# Editing a minibinder against a TetR/AcrR family regulator

The target is a TetR/AcrR family transcriptional regulator from Pseudomonadota.

Target sequence: MEPARSTRSNRRIGSQNSPTRDAILKAAAEVLREQGAAGLTANTVAKHAGVKAHLVHYYFRSVDDMVLALVRQHGALGLRNTARAIASDEPLRALWEIETAFKWSVVAMELAAIAVHHEAVRNEMMRYIEDMRRLQAEGIARHFELRGIECPVPPVALTIMIAGIARQIVREKEFNVSLGHEEMAEVVEQFLASLPKRGG

Starting binder: SKDKEEIKKIFNKIKDKYGFSERAFAIALVYIAVLTPEEAKKLLKYIKGMSDEELEEFLDILLEGKMPLSKFKKFVENL

A model of the two together, with the target as the first chain:
């Protein structure tokens, strides 16, 4: 195997942004949500998008390529949402609101299930999760430093707690489970409200 | 802000020209988002003076995950 390259990465032409490609990916997400991974084919996606199957094949060589594209799309959205949150006056509250409003819980569950046994999908998801967590933790730490907030919970742990609680609530709502959600939201609100105050 | 939007446009042009991934560009958006208006103004002036090749090198260093946000903020503050 060749050692680490002496030049920068051999980047090629960036991803093609096309309304048609985006529409096909949206259809793929909808197929995945409605029919699961077993239902995800070029034909089912084409029918859902209202296009011919050969156009799906033009943009995606395989179902695996579509799955990876969905992971990248959701990951990029997550990073953009991270940017909005850590730029706000209350980054943790912004993250909470973003995560509780998350509309793609079923798609995220399906992608995670695929990742369990699909190394390429898993590695791509891991890269996005680690990037988001690092940047969220760094942004929150800087926010605490700037505002003089002292909190015994490390910023990285706060990102996990906020996202984890929100995603559990959203996931359970998909199955019509709501017991404890109101109480949990109250606990989160009380914690968030305590953070802007010094010494609190 | 107007300066942050201009920086995004410049970075997007370089992303497309040199084939940076959508992930790399999304990370760049986080770095832009944490800038104050004064920091954004400074950074915009700095990158406007760069060639495309210099900008590619700048983004590569920033986006390989090698520059923490704290270092980036200090760099911009000292421009």
């Amino acid at each position: 195997m060749e050692p680490a390259r002496s030049t920068r990465s051999n980047r090629r032409i960036g991803s093609q942004n096309s309304p048609t490609r985006d529409a096909i990916l949206k259809a793929a997400a909808e197929v995945l949500r409605e029919q699961g991974a077993a239902g995800l084919t070029a034909n089912t996606v084409a029918k859902h998008a209202g296009v011919k199957a050969h156009l799906v094949h033009y943009y995606f060589r395989s179902v695996d390529d579509m799955v990876l594209a969905l992971v990248r799309q959701h990951g990029a959205l997550g990073l953009r949402n991270t940017a909005r949150a850590i730029a706000s006056d209350e980054p943790l509250r912004a993250l909470w609101e973003i995560e509780t409003a998350f509309k793609w819980s079923v798609v995220a569950m399906e992608l995670a299930a695929i990742a369990v046994h699909h190394e390429a999908v898993r590695n791509e998801m891991m890269r996005y999760i680690e990037d988001m967590r690092r940047l969220q933790a760094e942004g929150i730490a800087r926010h605490f430093e700037l505002r003089g907030i002292e909190c015994p919970v490390p910023p990285v742990a706060l990102t996990i707690m906020i996202a984890g609680i929100a995603r559990q609530i959203v996931r359970e709502k998909e199955f019509n489970v709501s017991l404890g959600h109101e109480e949990m939201a109250e606990v989160v609100e009380q914690f968030l409200a305590s953070l802007p105050k010094r010494g609190g | 802000s107007k300066d942050k939007e201009e920086i995004k446009k410049i970075f997007n042009k370089i992303k497309d020209k040199y084939g940076f991934s959508e992930r790399a560009f999304a990370i760049a958006l986080v770095y832009i988002a944490v800038l104050t208006p004064e920091e954004a103004k400074k950074l915009l002036k700095y990158i406007k003076g760069m060639s495309d090749e210099e900008l590619e090198e700048f983004l590569d260093i920033l986006l390989e995950g090698k520059m923490p946000l704290s270092k980036f903020k200090k760099f911009v503050e000292n421009l």

All structures and binding outcomes here are a model's predictions, not measurements.

## Binder helix 2 and the loop before it

Round 1 makes Glu22→Phe in helix 2 of the starting binder, which the model cannot place reliably on the target. The variant ranks lower, so the start remains the reference, the best design so far. Its placement is also uncertain, leaving no contacts to interpret.

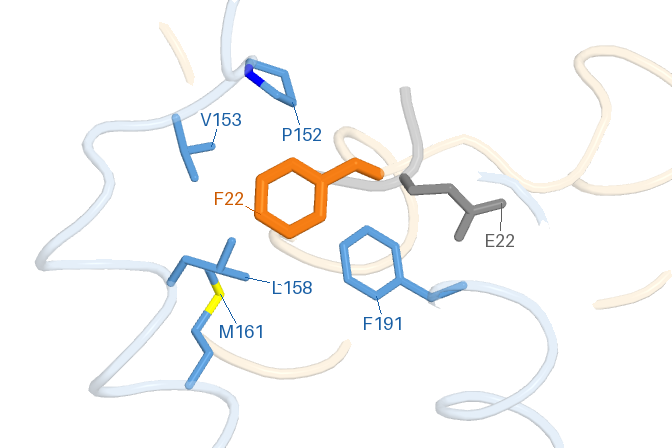
Glu22→Phe near target Leu158, Met161 and Phe191, with the old binder laid onto the new pose (old side chain gray, new orange, target residues blue). Each close-up shows one of several predicted models, with close polar atoms joined by dashes; the description keeps to bonds found in a majority of the models.

Round 2 makes Phe20→Ser in the binder's adjoining loop, again without known contacts. The edit is predicted to be beneficial and enters the reference. The binder now has a defined position, yet its Ser20 makes no consistent target contact. Removing the bulky ring may help indirectly.

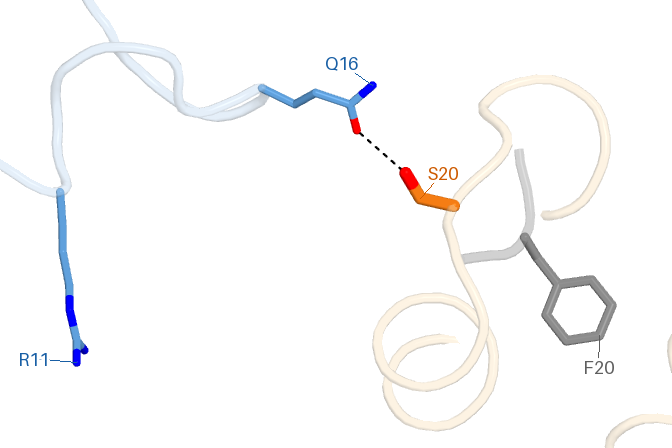
Phe20→Ser, with target Arg11 and Gln16.

Round 3 tries Val34→Leu in binder helix 2, where valine rests against target Ile86 and Arg142. By the model, the variant is far less likely to bind, and it is dropped. It no longer docks reliably, suggesting that the longer leucine fits this spot poorly.

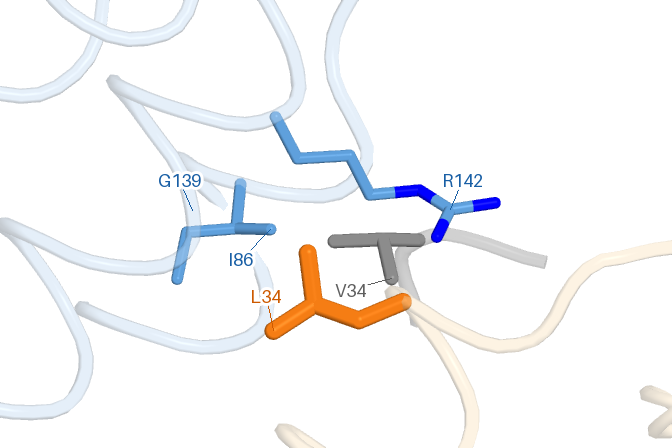
Val34→Leu, with target Ile86, Gly139 and Arg142.

## The target's helical face

Round 4 makes Lys73→Tyr in binder helix 5. The lysine lies against target Arg142, bringing like charges together. The variant ranks far higher and becomes the reference. Tyrosine still packs against the arginine, and probably helps by replacing repulsion with an aromatic surface suited to a cation. Binder Ala33 gains contact with target Ile86 and Ala87, and binder Thr36 with target Leu146, although binder Ala26, Ile27 and Tyr31 lose some packing.

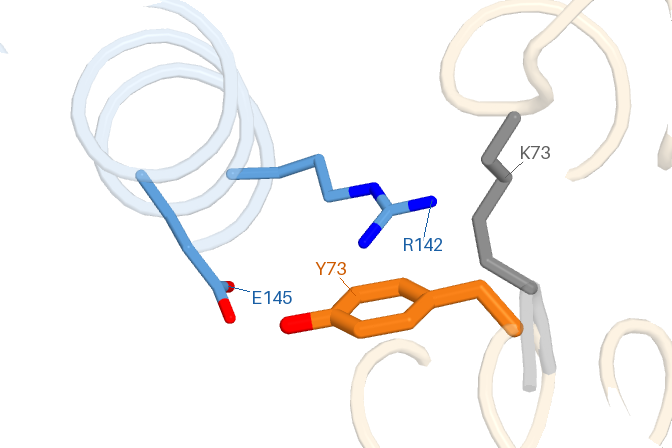
Lys73→Tyr, with target Arg142 and Glu145.

Round 5 tries Ala26→Ser in binder helix 2, where alanine touches target Leu79. The design is more likely to bind, by the model, and the edit is kept. Serine retains that contact, while binder Ile27 regains target Asp131, and binder Tyr31 meets target Leu135 and hydrogen-bonds to target Arg134. The benefit may come from how the helix settles in this particular design.

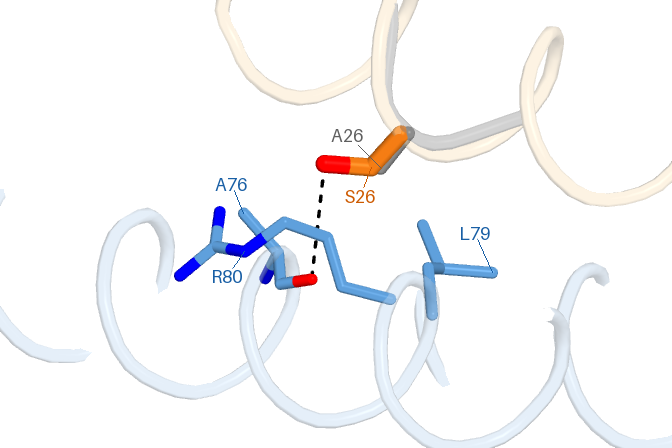
Ala26→Ser, with target Ala76, Leu79 and Arg80.

Round 6 combines Arg23→Tyr, Ala33→Pro and Val34→Ala in binder helix 2 with Glu39→Leu in helix 3. The arginine forms a salt bridge with target Asp131 and lies against target Tyr128 and the like-charged Arg127. The alanine touches target Ala83, Ile86 and Ala87, the valine touches target Ile86 and Arg142, and the glutamate pairs with that same Arg142. The set is predicted to be strongly deleterious and is discarded. No dependable placement remains. Lost salt bridges or a proline-distorted helix could be responsible, but the effects cannot be separated.

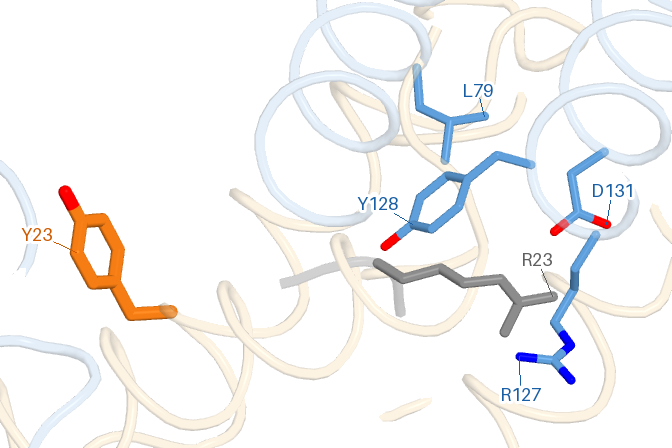
Arg23→Tyr, with the variant laid onto the earlier design's pose beside target Arg127, Tyr128 and Asp131.

Round 7 applies Ser20→His, Arg23→Phe, Leu29→Asp and Glu39→Ser to the binder. Ser20 only grazes target Gln16, Leu29 in helix 2 leans on target Arg80, and Arg23 and Glu39 hold the salt bridges just described. The variant ranks far lower, and the reference stands. Docking is again uncertain. Rounds 6 and 7 both remove these bridges, which hints at their value without isolating it.

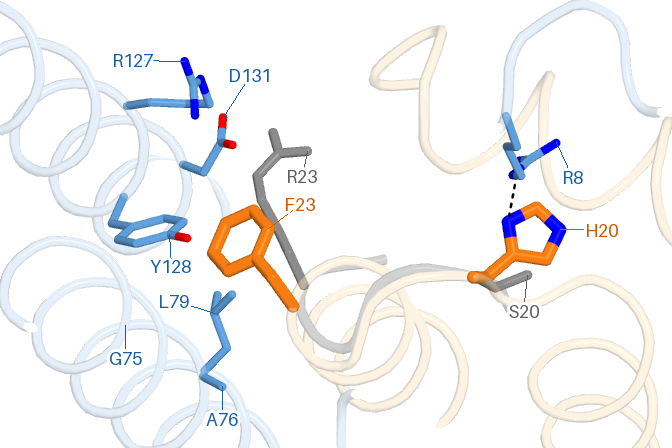
Arg23→Phe and Ser20→His, with target Arg8, Leu79, Tyr128 and Asp131.

Round 8 brings together Glu22→Ile, Leu29→Val, Val34→Ala and Leu69→Ala. Binder Glu22 pairs with target Arg80, which binder Leu29 also touches, and binder Val34 meets target Ile86 and Arg142. Leu69, in binder helix 5, packs against target Leu135 and Glu138, with a backbone hydrogen bond to the latter. The model finds binding far less likely, so none is kept. The new Ile22 and Val29 hardly reach the target, Ala34 has only a backbone hydrogen bond to target Arg142, and Ala69 touches only target Glu138. Together, the edits probably hollow out the interface while removing a charge pair.

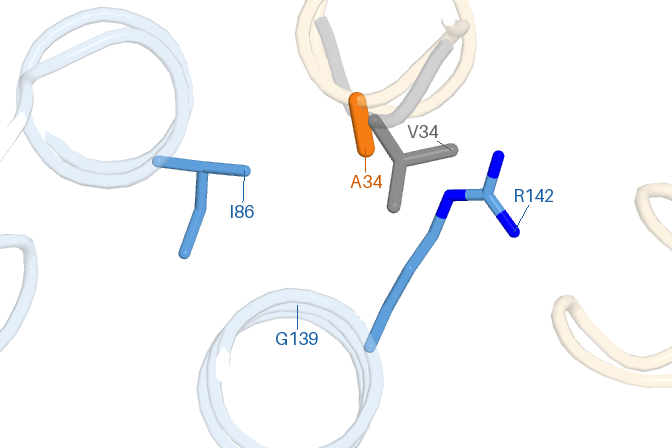
Val34→Ala, with target Ile86, Gly139 and Arg142.

## Around target Arg134 and Leu135

Round 9 makes Tyr31→Arg in binder helix 2, where tyrosine hydrogen-bonds to target Arg134 and touches target Leu135. Predicted to be strongly deleterious, the edit is dropped. The arginine merely brushes target Glu138, the binder shifts, and its Leu29 leaves target Arg80. A bulky guanidinium group may be hard to accommodate here.

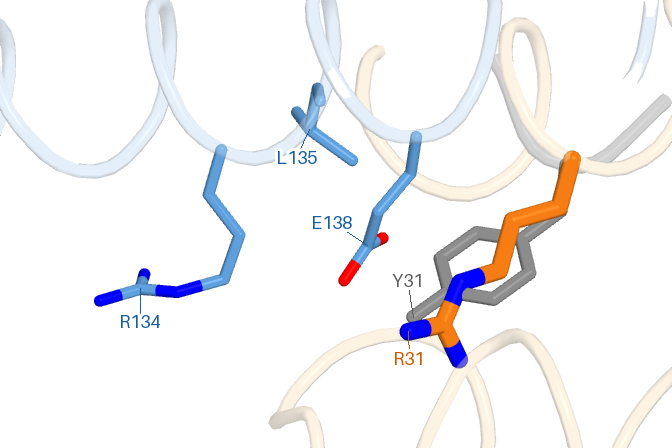
Tyr31→Arg, with target Arg134, Leu135 and Glu138.

Round 10 tries Lys66→Gln at a binder loop position in faint contact with target Asp131 and Arg134. The variant ranks about level with the reference, which stays. Glutamine's contact is equally faint. Binder Ile27 and Tyr31 lose the contacts gained in round 5, suggesting that these are dispensable.

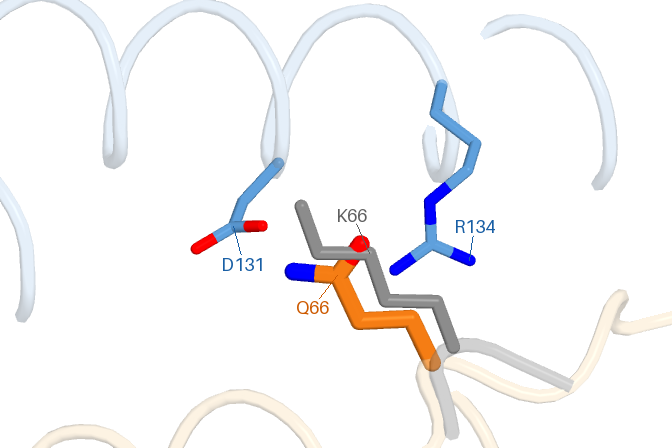
Lys66→Gln, with target Asp131 and Arg134.

Round 11 makes Leu69→Ile where the binder packs against target Leu135 and Glu138. The edit is predicted to be neutral and is not adopted. Isoleucine preserves that packing and the backbone hydrogen bond, probably because it is similarly large and nonpolar, though binder Val34 loses its packing.

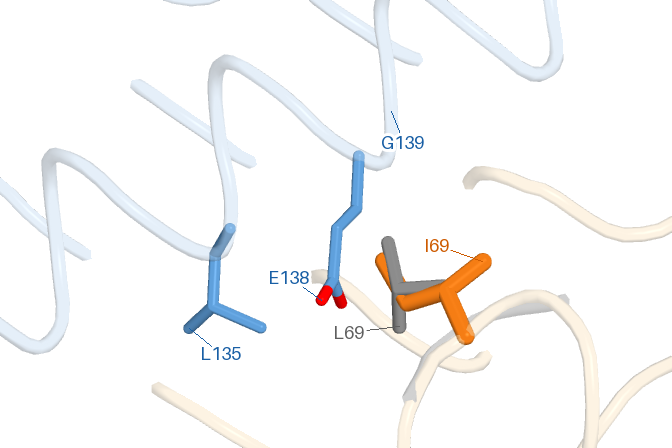
Leu69→Ile, with target Leu135, Glu138 and Gly139.

## The binder's first loop and the surrounding helices

Round 12 combines Asp16→Glu, Ser20→Tyr, Ser26→Ala and Tyr31→Lys. In the binder, Asp16 of helix 1 has no regular target partner, Ser20 grazes target Gln16, Ser26 touches target Leu79, and Tyr31 engages target Arg134 and Leu135. The variant ranks higher, and all four edits enter the reference.

Binder Tyr20 now lies against Asn10 and Arg11 in the target's N-terminal loop. Binder Tyr18, Gly19 and Ser21 gain backbone hydrogen bonds with target Arg11, Arg12 and Asn10, respectively. The new Ala26 keeps target Leu79, while the binder's Glu16 and Lys31 make no lasting target contact. Gripping the loop plausibly outweighs contacts lost at binder positions 27, 31 and 73, but no single edit can take the credit.

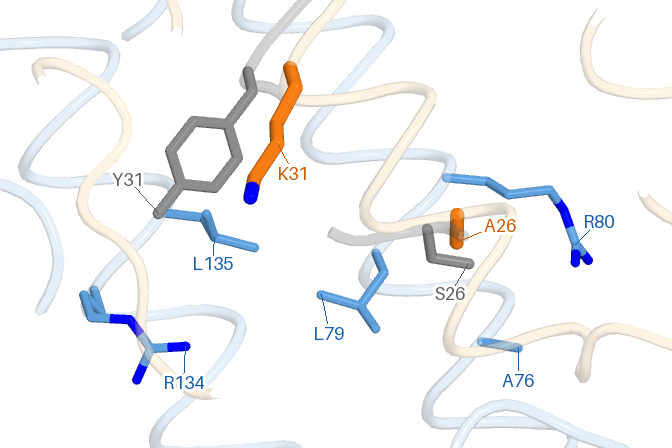
Ser26→Ala and Tyr31→Lys, with target Leu79, Arg134 and Leu135.

Round 13 applies Tyr20→Leu and Ala26→Ser, plus Asp60→Met and Ile61→Leu in binder helix 4. The tyrosine touches target Asn10 and Arg11, the alanine touches target Leu79, the aspartate pairs with target Arg11, and the isoleucine has no stable target contact. This design is far less likely to bind, by the model, and is set aside. Of the new residues, only Ser26 holds a target contact, and the backbone bonds gained in round 12 disappear. Since serine helped in round 5, release of the target loop is the likelier cause.

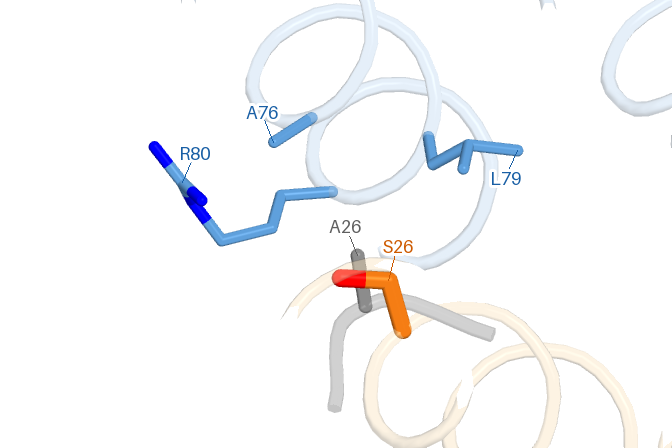
Ala26→Ser, with target Ala76, Leu79 and Arg80.

Round 14 makes Ser21→Gly, Ala26→Val, Leu69→Met and Tyr73→Phe. The serine bonds to the backbone of target Asn10, the alanine meets target Leu79, the leucine target Leu135 and Glu138, and the tyrosine target Arg142. The variant ranks far lower and is discarded. Binder Gly21 only skims the target loop. The other new residues keep their packing, with Val26 also reaching target Arg80, but Met69 lacks the backbone hydrogen bond. Binder Tyr18, Leu29 and Val30 also lose contacts. Glycine's flexibility and valine's bulk may both contribute.

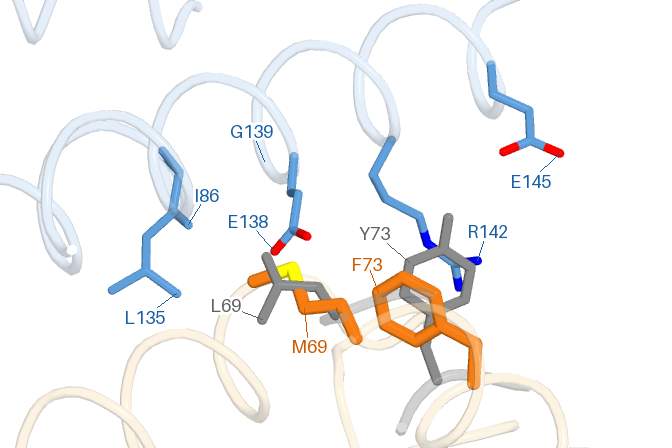
Leu69→Met and Tyr73→Phe, with target Leu135, Glu138 and Arg142.

Round 15 tries Glu16→Asp in binder helix 1, where glutamate has no consistent target contact. The predicted effect is neutral, and the reference is unchanged. Aspartate likewise finds no partner, which probably explains the tolerance, although binder Asp60 picks up target Thr7.

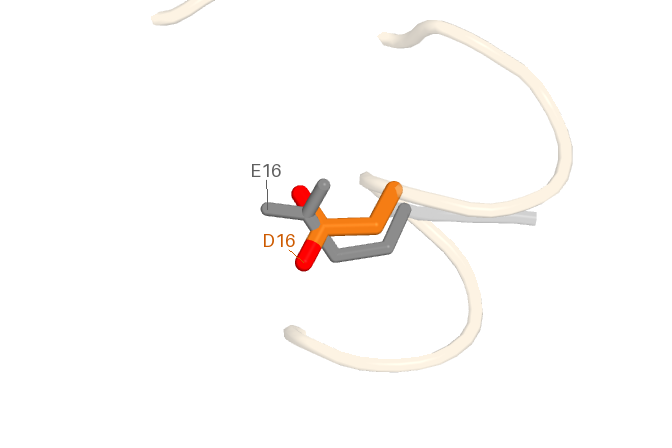
Glu16→Asp, with no target residue close enough to draw.

## The whole interface

The best design is that of round 12, which ranks far above the start and has a confidently predicted interface. Its net edits are Asp16→Glu, Phe20→Tyr, Tyr31→Lys and Lys73→Tyr.

Final binder: SKDKEEIKKIFNKIKEKYGYSERAFAIALVKIAVLTPEEAKKLLKYIKGMSDEELEEFLDILLEGKMPLSKFYKFVENL

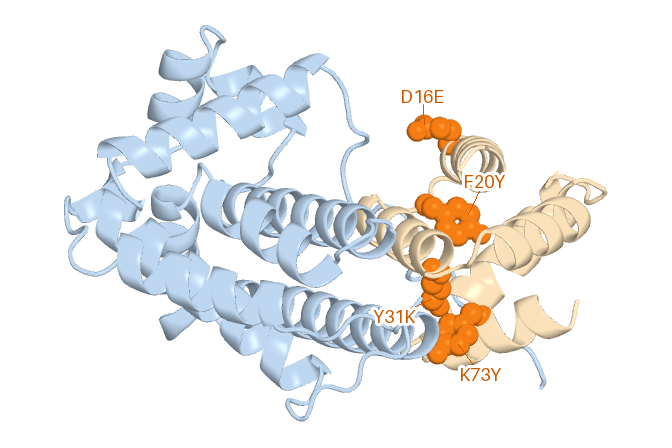
The final complex, with the target pale blue, the binder pale orange and side chains that differ from the start as orange spheres.

The predictions favor a binder whose helix 2 lays compact side chains against target Leu79, Ala83 and Ile86: alanine or serine at 26, valine at 30 and 34, and alanine at 33. Leucine or isoleucine at binder position 69 covers target Leu135 and Glu138. The clearest single gain comes from tyrosine in place of lysine at binder position 73, beside target Arg142.

Around this core, the favored design pairs binder Glu22 with target Arg80, binder Arg23 with target Asp131, and binder Glu39 and Glu77 with target Arg142. It holds the target's N-terminal loop through backbone hydrogen bonds, its own Tyr20, and salt bridges from its Glu56 and Asp60 to target Arg11. Support for these features comes mainly from modelled contacts and combined edits.

In the binder, the predictions disfavor lysine at 73, leucine at 34 and arginine at 31, as well as combinations that strip salt bridges, shrink the packing residues or let go of the target's loop.